# Building a Binder Against a Cupin Domain: A Walk Along the Interface

## The starting design and how it sits

The target is a bacterial cupin domain-containing protein; cupins are named for their small, barrel-shaped fold of β-strands. The binder is an antibody Fv, a heavy and a light variable domain. Structures and binding outcomes alike were computed, the outcomes estimated from how the predicted interfaces scored, and nothing here has been measured.

Target sequence: MSFENKYEVTSFNADINEFKVQAIFNDSYSKEIQILMPKGSMMQEHSAPAPIIVQVLKGEIDFIIDNKANNLKEFDCIRVKANIAHSLIAKDNSIIRLSLFKNDTFSRVCSVKIKQ

Starting design: VH: EVQLVQSGAEVKKPGASVKVSCKASGYNILYHIMYWVRQAPGQGLEWIGEILALYNFENFNEKFKSRATLTVDTSTSTAYLELSSLRSEDTAVYYCARVDKEDYWGQGTLVTVSS VL: DIQMTQSPSSLSASVGDRVTITCKASQNVDDPLAWFQQKPGKAPKGLIRSASTLYSGVPSRFSGSGSGTDFTLTISSLQPEDFATYYCQQYYFSQRTFGQGTKVEIK

Residues are numbered sequentially along each chain, so the numbers may differ from standard antibody schemes.

In the starting model, the heavy chain did most of the work. Its second loop (CDR-H2) placed Y55 among target residues V21, I33, M43, H46, L98 and L100, a largely greasy patch on the strands. Y55 also hydrogen-bonded to H46 through its side chain and to K31 through its backbone. Beside it, heavy L54 lay against M43 and H46, heavy F57 against P49, L100 and K102, and the backbone of heavy N56 bonded to K31. From the first heavy loop (CDR-H1), Y31 covered M43, Q44 and H46, while I33 met P49. The light chain contributed less, all from its third loop (CDR-L3): Y91 rested on N83, and the side chain of R96 hydrogen-bonded to the backbone of P49.

Each trial below altered the parent sequence, meaning the best design so far, and was compared with it.

## The light chain's third loop

Trial 1 made the replacement light F93→Y, which adds a hydroxyl to an aromatic ring. It came out level with the parent sequence in the prediction, so the parent stayed as it was. Neither F93 nor Y93 held a steady contact with the target, which probably explains why so little changed. Elsewhere, heavy K101 formed a salt bridge with target E45, with no visible benefit to the ranking.

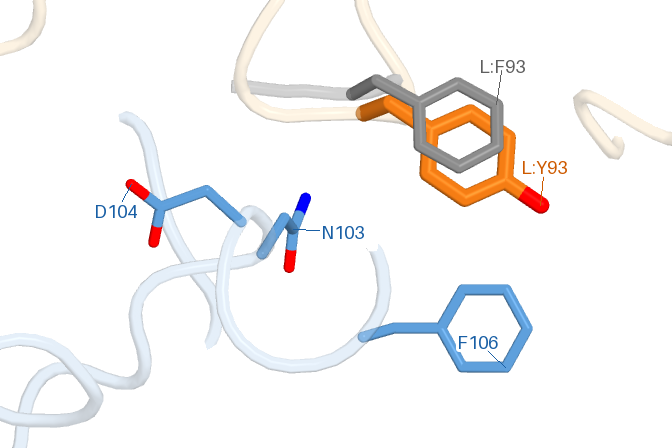
Light F93→Y near target N103, D104 and F106, with the old side chain in gray, the new one in orange and the target's residues in blue. Each close-up shows one of several predicted models, with close polar atoms joined by dashes; the description keeps to bonds found in a majority of the models.

Trial 2 turned to the neighboring position with light Y92→R, exchanging an aromatic side chain for a long, positively charged one. The prediction again showed no real difference, and the parent sequence was kept. Y92 had made no steady contact; R92 only grazed target D104. Opposite charges can attract, but so light a touch probably added little. The salt bridge between heavy K101 and target E45 appeared here too.

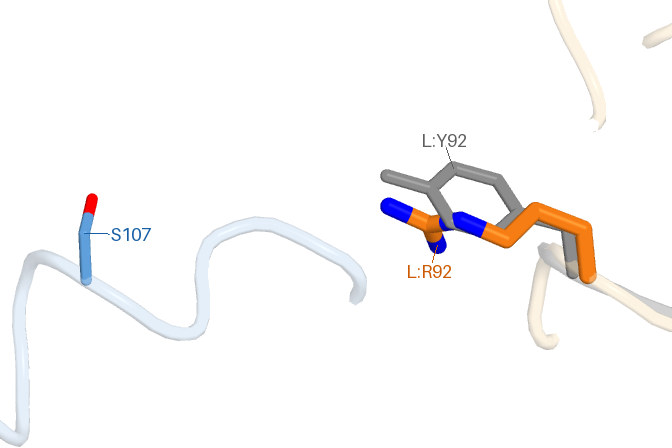
Light Y92→R, shown with target S107.

## The heavy chain's first two loops

Trial 3 replaced heavy N56→D in CDR-H2, trading a neutral side chain for a negatively charged one of similar size. It came out ahead in the prediction, and D56 was carried forward. The backbone hydrogen bond to target K31 remained, and the new side chain added a salt bridge to the same lysine. A negative charge facing a positive one is a likely reason for the gain. Heavy K101 also bridged to E45, and light F93 now rested on target R108, so the credit may not belong to the new salt bridge alone.

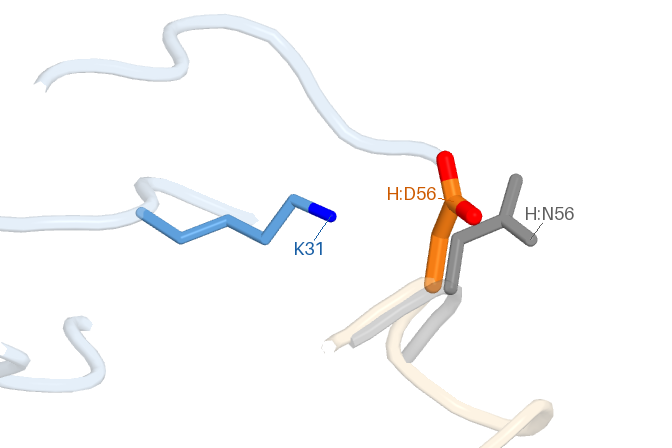
Heavy N56→D beside target K31.

Trial 4 combined heavy I33→K/D100→N, one replacement in CDR-H1 and one in CDR-H3. The pair fell far behind the parent sequence in the prediction, and neither was kept. In the parent, I33 lay against target P49 and D100 lightly touched S47. The altered complex could not be modelled with confidence, so its new contacts can't be read. Putting a charge where a greasy side chain had met proline may have hurt, but the two replacements were never separated.

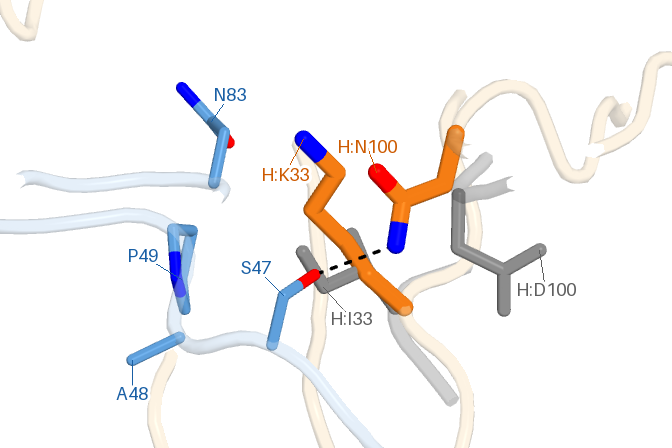
Heavy I33→K/D100→N around target S47, A48, P49 and N83.

Trial 5 made the replacement heavy Y31→F in CDR-H1, removing a hydroxyl and keeping the ring. The variant and the parent sequence were predicted to be about equal, and Y31 stayed. F31 still covered target Q44 and H46, though its contact with M43 was gone. The ring seems to matter more here than the hydroxyl.

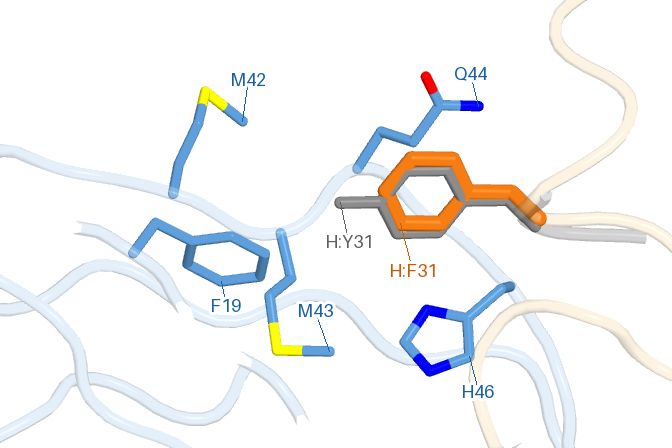
Heavy Y31→F among target F19, M42, M43, Q44 and H46.

Trial 6 tested the same position with heavy Y31→N, a small polar side chain in place of the ring. This one dropped far behind in the prediction, and the parent sequence was retained. Y31's contacts with target M43, Q44 and H46 had no dependable replacement, because the model gave no trustworthy placement for the complex. Since phenylalanine had held level, the loss of the aromatic ring is the likelier cause.

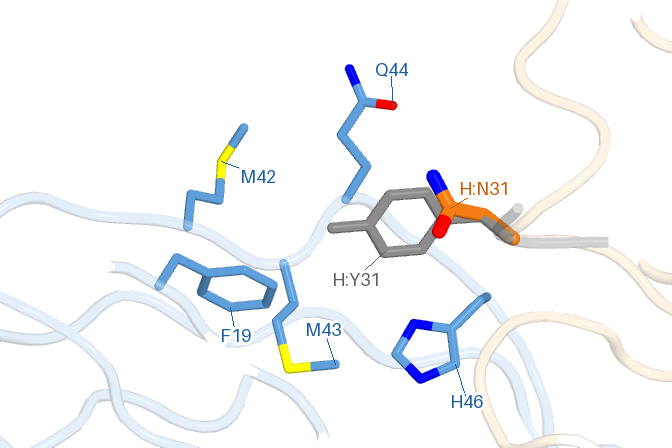
Heavy Y31→N among target F19, M42, M43, Q44 and H46.

Trial 7 paired heavy I33→R/Y55→M, spanning CDR-H1 and CDR-H2. It finished far behind the parent sequence in the prediction, and both original residues remained. I33 had met target P49, while Y55 had held the patch from V21 to L100 along with its bonds to K31 and H46. No reliable pose emerged for the variant. Arginine brings charge to a greasy contact, and methionine lacks tyrosine's ring and hydroxyl; either could have contributed, and this trial can't apportion the loss.

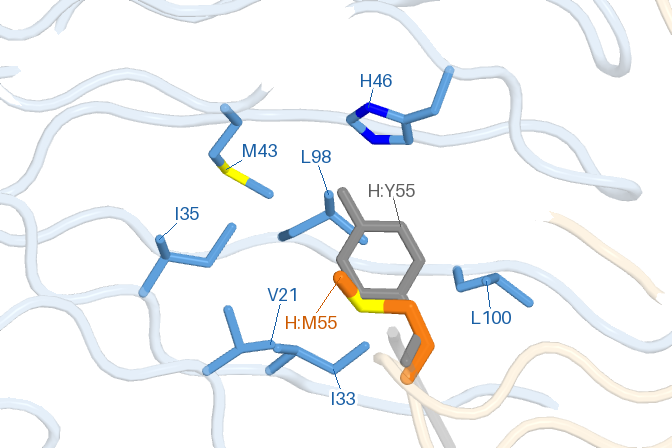
Heavy Y55→M, laid onto the earlier design's pose, with target V21, I33, I35, M43, H46, L98 and L100.

Trial 8 brought together heavy N28→G/M34→I, both in CDR-H1. The pair came out ahead in the prediction, and both replacements joined the parent sequence. The contacts don't explain why: N28 had only skimmed target Q44, G28 made no steady contact, and position 34 had none before or after. How much each replacement contributed is unknown.

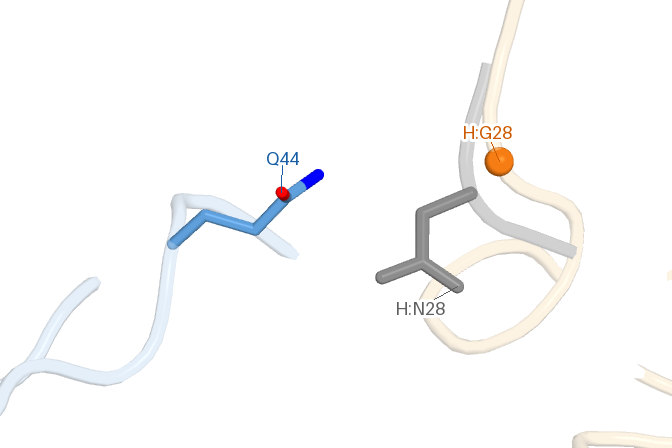
Heavy N28→G near target Q44.

Trial 9 made the replacement heavy L52→Y in CDR-H2, a larger, aromatic side chain with a hydroxyl. It came out behind in the prediction, so L52 stayed. On its own, the new residue looked busier: L52 had lightly touched target S47, A48 and P49, whereas Y52 lay against S47 and P49 and its side chain hydrogen-bonded to the backbone of S47. Yet neighboring heavy Y55 lost its packing against M43 and H46. The added bulk may have cost more at Y55 than it gained locally.

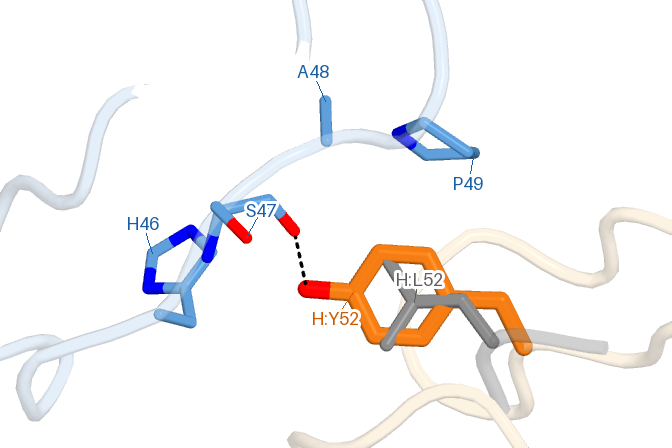
Heavy L52→Y beside target H46, S47, A48 and P49.

## Where the light and heavy loops meet the target

Trial 10 replaced light R96→M in CDR-L3, swapping a charged side chain for an uncharged, greasy one. The variant came out behind the parent sequence in the prediction, and R96 was kept. The side chain's hydrogen bond to the backbone of target P49 disappeared, and M96 found no steady contact instead. Light S94 also lost its hydrogen bonds to D104, while heavy E50 came to rest on P49. Methionine's side chain cannot offer the polar hydrogens arginine can, which plausibly accounts for part of the loss.

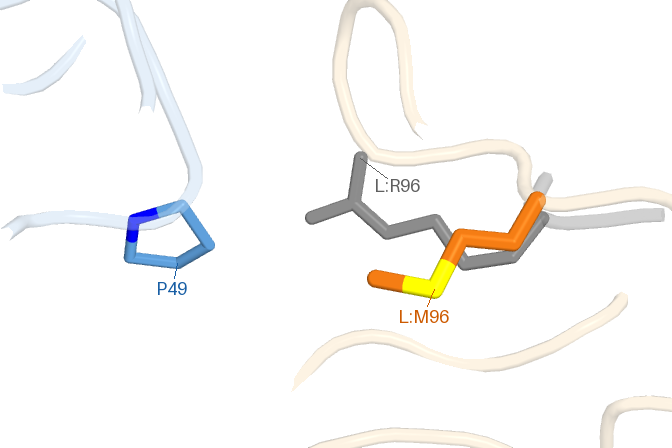
Light R96→M beside target P49.

Trial 11 joined heavy L52→Y/Y55→P, both in CDR-H2. Together they landed far behind in the prediction, and the parent sequence stood. No confident arrangement was modelled, leaving only the old contacts to reason from: L52's light touches near target P49 and Y55's broad hold on the strands. L52→Y alone had fallen behind by less, so Y55→P probably added to the damage; proline has no aromatic ring to fill that patch.

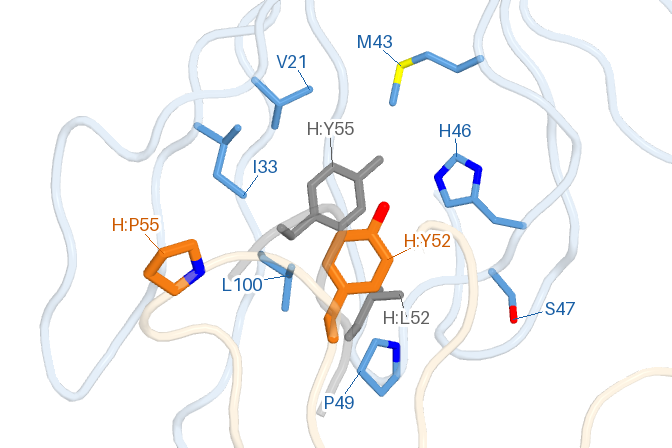
Heavy L52→Y/Y55→P, laid onto the earlier design's pose, with target V21, I33, M43, H46, S47, P49 and L100.

Trial 12 returned to CDR-L3 with light F93→V, a smaller, non-aromatic side chain. It was predicted to do about as well as the parent sequence, which was left unchanged. F93 had rested on target D104 and R108; V93 only skimmed D104. Meanwhile, the backbone of light Y91 gained a hydrogen bond to N83. That may have offset the lost packing, though position 93 may simply matter little.

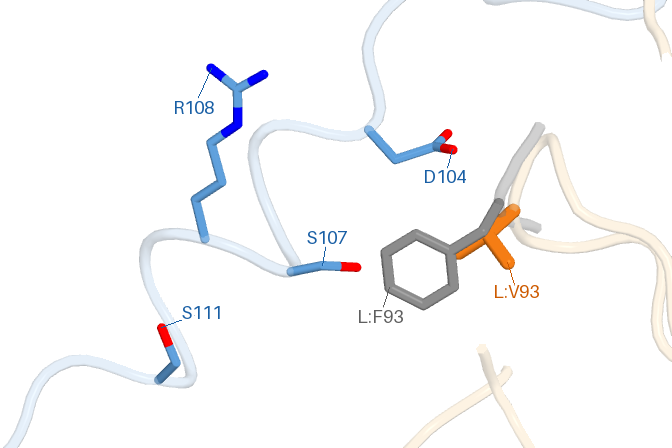
Light F93→V near target D104, S107, R108 and S111.

Trial 13 made a single replacement, heavy Y55→R, at the center of CDR-H2. It came out far behind in the prediction, and Y55 was kept. The tyrosine had touched V21, I33, M43, H46, L98 and L100 on the target and hydrogen-bonded to K31 and H46; with arginine, the complex had no dependable pose. A positive charge is a poor match for a mostly greasy patch, which likely explains the drop.

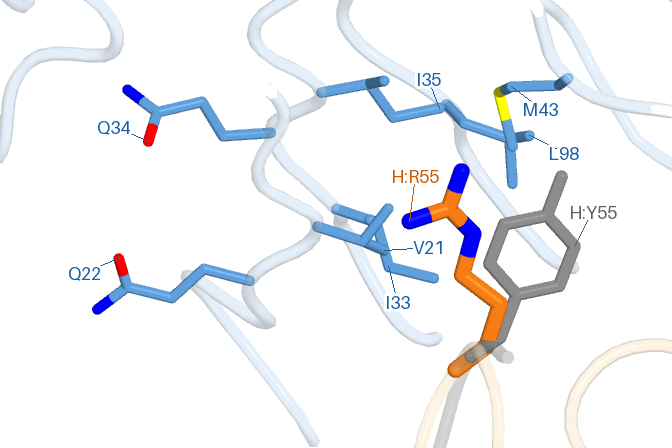
Heavy Y55→R, laid onto the earlier design's pose, with target V21, Q22, I33, Q34, I35, M43 and L98.

Trial 14 exchanged light Y91→W in CDR-L3, one aromatic side chain for a bulkier one. In the prediction it came out behind the parent sequence, and Y91 remained. W91 still rested on target N83, but the surroundings shifted: light Y92 gained packing and a hydrogen bond with D104, light F93 met P51, and light S94 lost its hydrogen bonds to D104. The larger ring may have disturbed the loop, but the mixed contacts don't settle the matter.

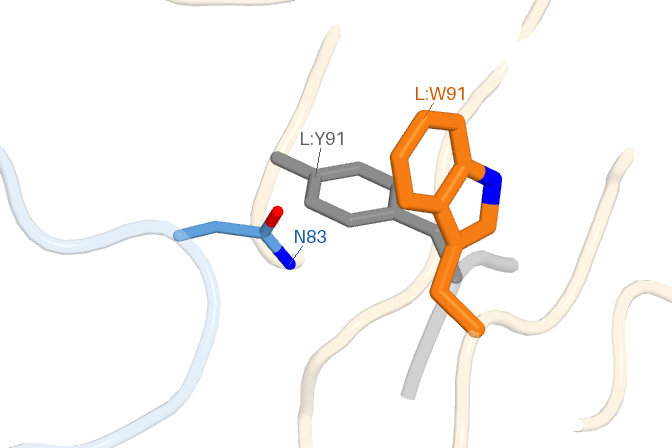
Light Y91→W beside target N83.

## Around proline 49 and asparagine 83

Trial 15 replaced heavy N59→V in CDR-H2, a polar side chain for a greasy one. It came out ahead in the prediction, and V59 was carried forward. N59 had no steady contact, whereas V59 lay against target P49. Heavy E50 and L52 also settled on P49, and heavy F57 reached K31, although Y55 lost its packing against H46. A greasy side chain suits proline, so the new contact is a reasonable explanation for at least some of the gain.

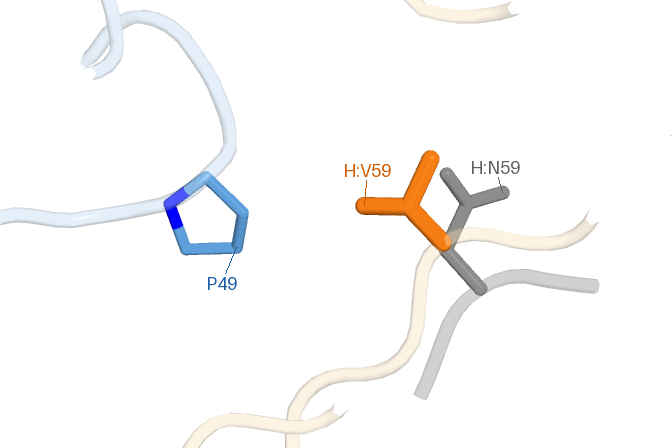
Heavy N59→V beside target P49.

Trial 16 combined heavy L52→F with light Y91→D (L52→F/Y91→D). The result was far behind the parent sequence in the prediction, and neither replacement was adopted. F52 touched more of the target, meeting H46, S47, A48 and P49. D91 kept a hydrogen bond to N83 but lost the packing there, while light R96 gained a bond to N83. Heavy L54 and Y55 both lost contact with M43, and Y55 lost its hydrogen bond to H46. A bulkier residue 52 may again have disturbed its neighbors, but the two replacements can't be judged separately.

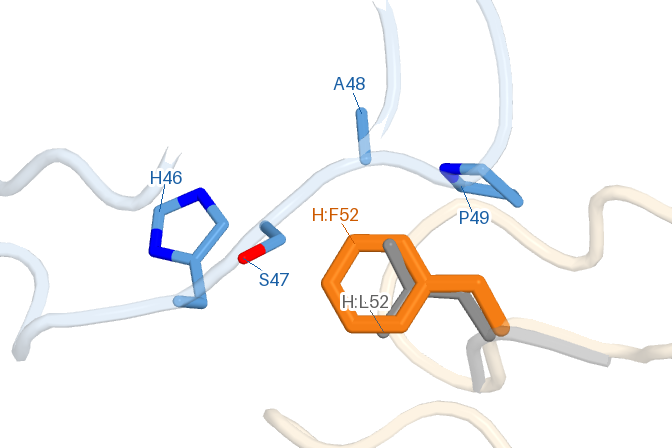
Heavy L52→F beside target H46, S47, A48 and P49.

Trial 17 made the replacement light Y91→Q, a polar side chain without a ring. It came out behind in the prediction, leaving the parent sequence unchanged. The backbone hydrogen bond to target N83 survived, but the packing against N83 did not. This suggests that the backbone bond alone is not enough and that tyrosine's ring contributes.

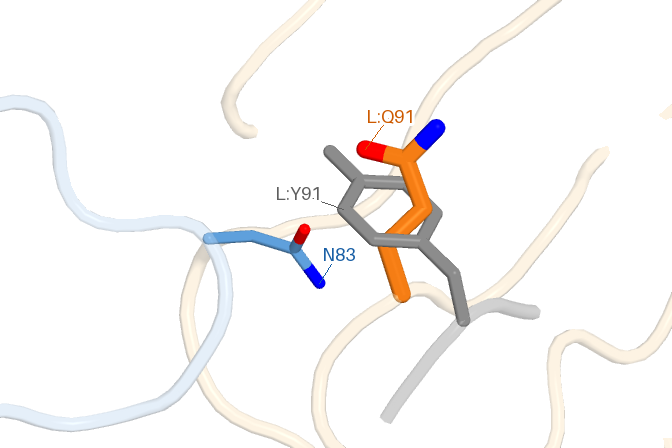
Light Y91→Q beside target N83.

## The finished interface

The overall best was the sequence reached in trial 15, carrying heavy N28→G, M34→I, N56→D and N59→V. It came out far ahead of the starting design in the prediction, with a confidently modelled interface.

Final design: VH: EVQLVQSGAEVKKPGASVKVSCKASGYGILYHIIYWVRQAPGQGLEWIGEILALYDFEVFNEKFKSRATLTVDTSTSTAYLELSSLRSEDTAVYYCARVDKEDYWGQGTLVTVSS VL: DIQMTQSPSSLSASVGDRVTITCKASQNVDDPLAWFQQKPGKAPKGLIRSASTLYSGVPSRFSGSGSGTDFTLTISSLQPEDFATYYCQQYYFSQRTFGQGTKVEIK

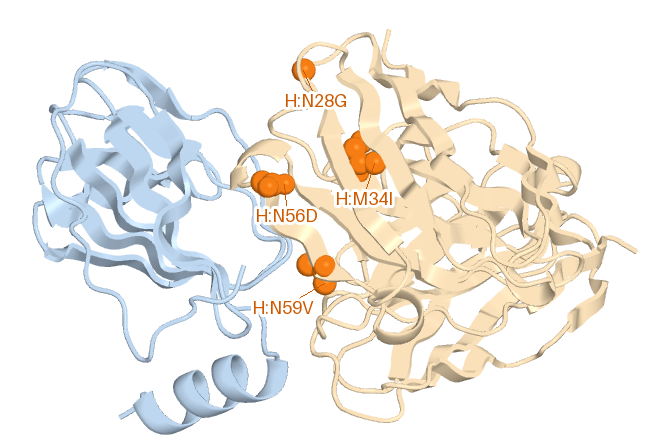
The whole final complex, with the target in pale blue, the binder in pale orange and the side chains that differ from the start as orange spheres.

## What this target wants from a binder

The predictions favor a heavy chain that anchors the interface with tyrosine at position 55, set in the greasy patch around target V21, I33, M43, L98 and L100 and bonded to K31 and H46. Arginine there was far behind on its own; methionine and proline were too, though each came with a companion. Heavy position 31 wants an aromatic ring over Q44 and H46: phenylalanine matched tyrosine, and asparagine did not.

Target P49 favors greasy company. Valine at heavy 59 came out ahead there, and isoleucine at heavy 33 is best left alone, with the caution that lysine and arginine were tried only in pairs. At heavy 52, leucine is the safer choice: tyrosine fell behind despite gaining contacts, and phenylalanine was tested only alongside a light-chain change. More contact at one residue is no gain if it loosens the neighbors.

Near target K31, a negative charge at heavy 56 is favored, although the final model shows only the backbone hydrogen bond there, so the salt bridge's share remains uncertain. The gain from heavy G28 and I34 is likewise unexplained.

On the light chain, tyrosine at 91 beside N83 outperformed tryptophan and glutamine, and arginine at 96 is worth keeping for its bond to the backbone of P49. Positions 92 and 93 were more forgiving in the replacements tried. Overall, the predictions advise protecting the aromatic anchors, placing greasy side chains by P49, and avoiding charge or excess bulk where the fit is already close.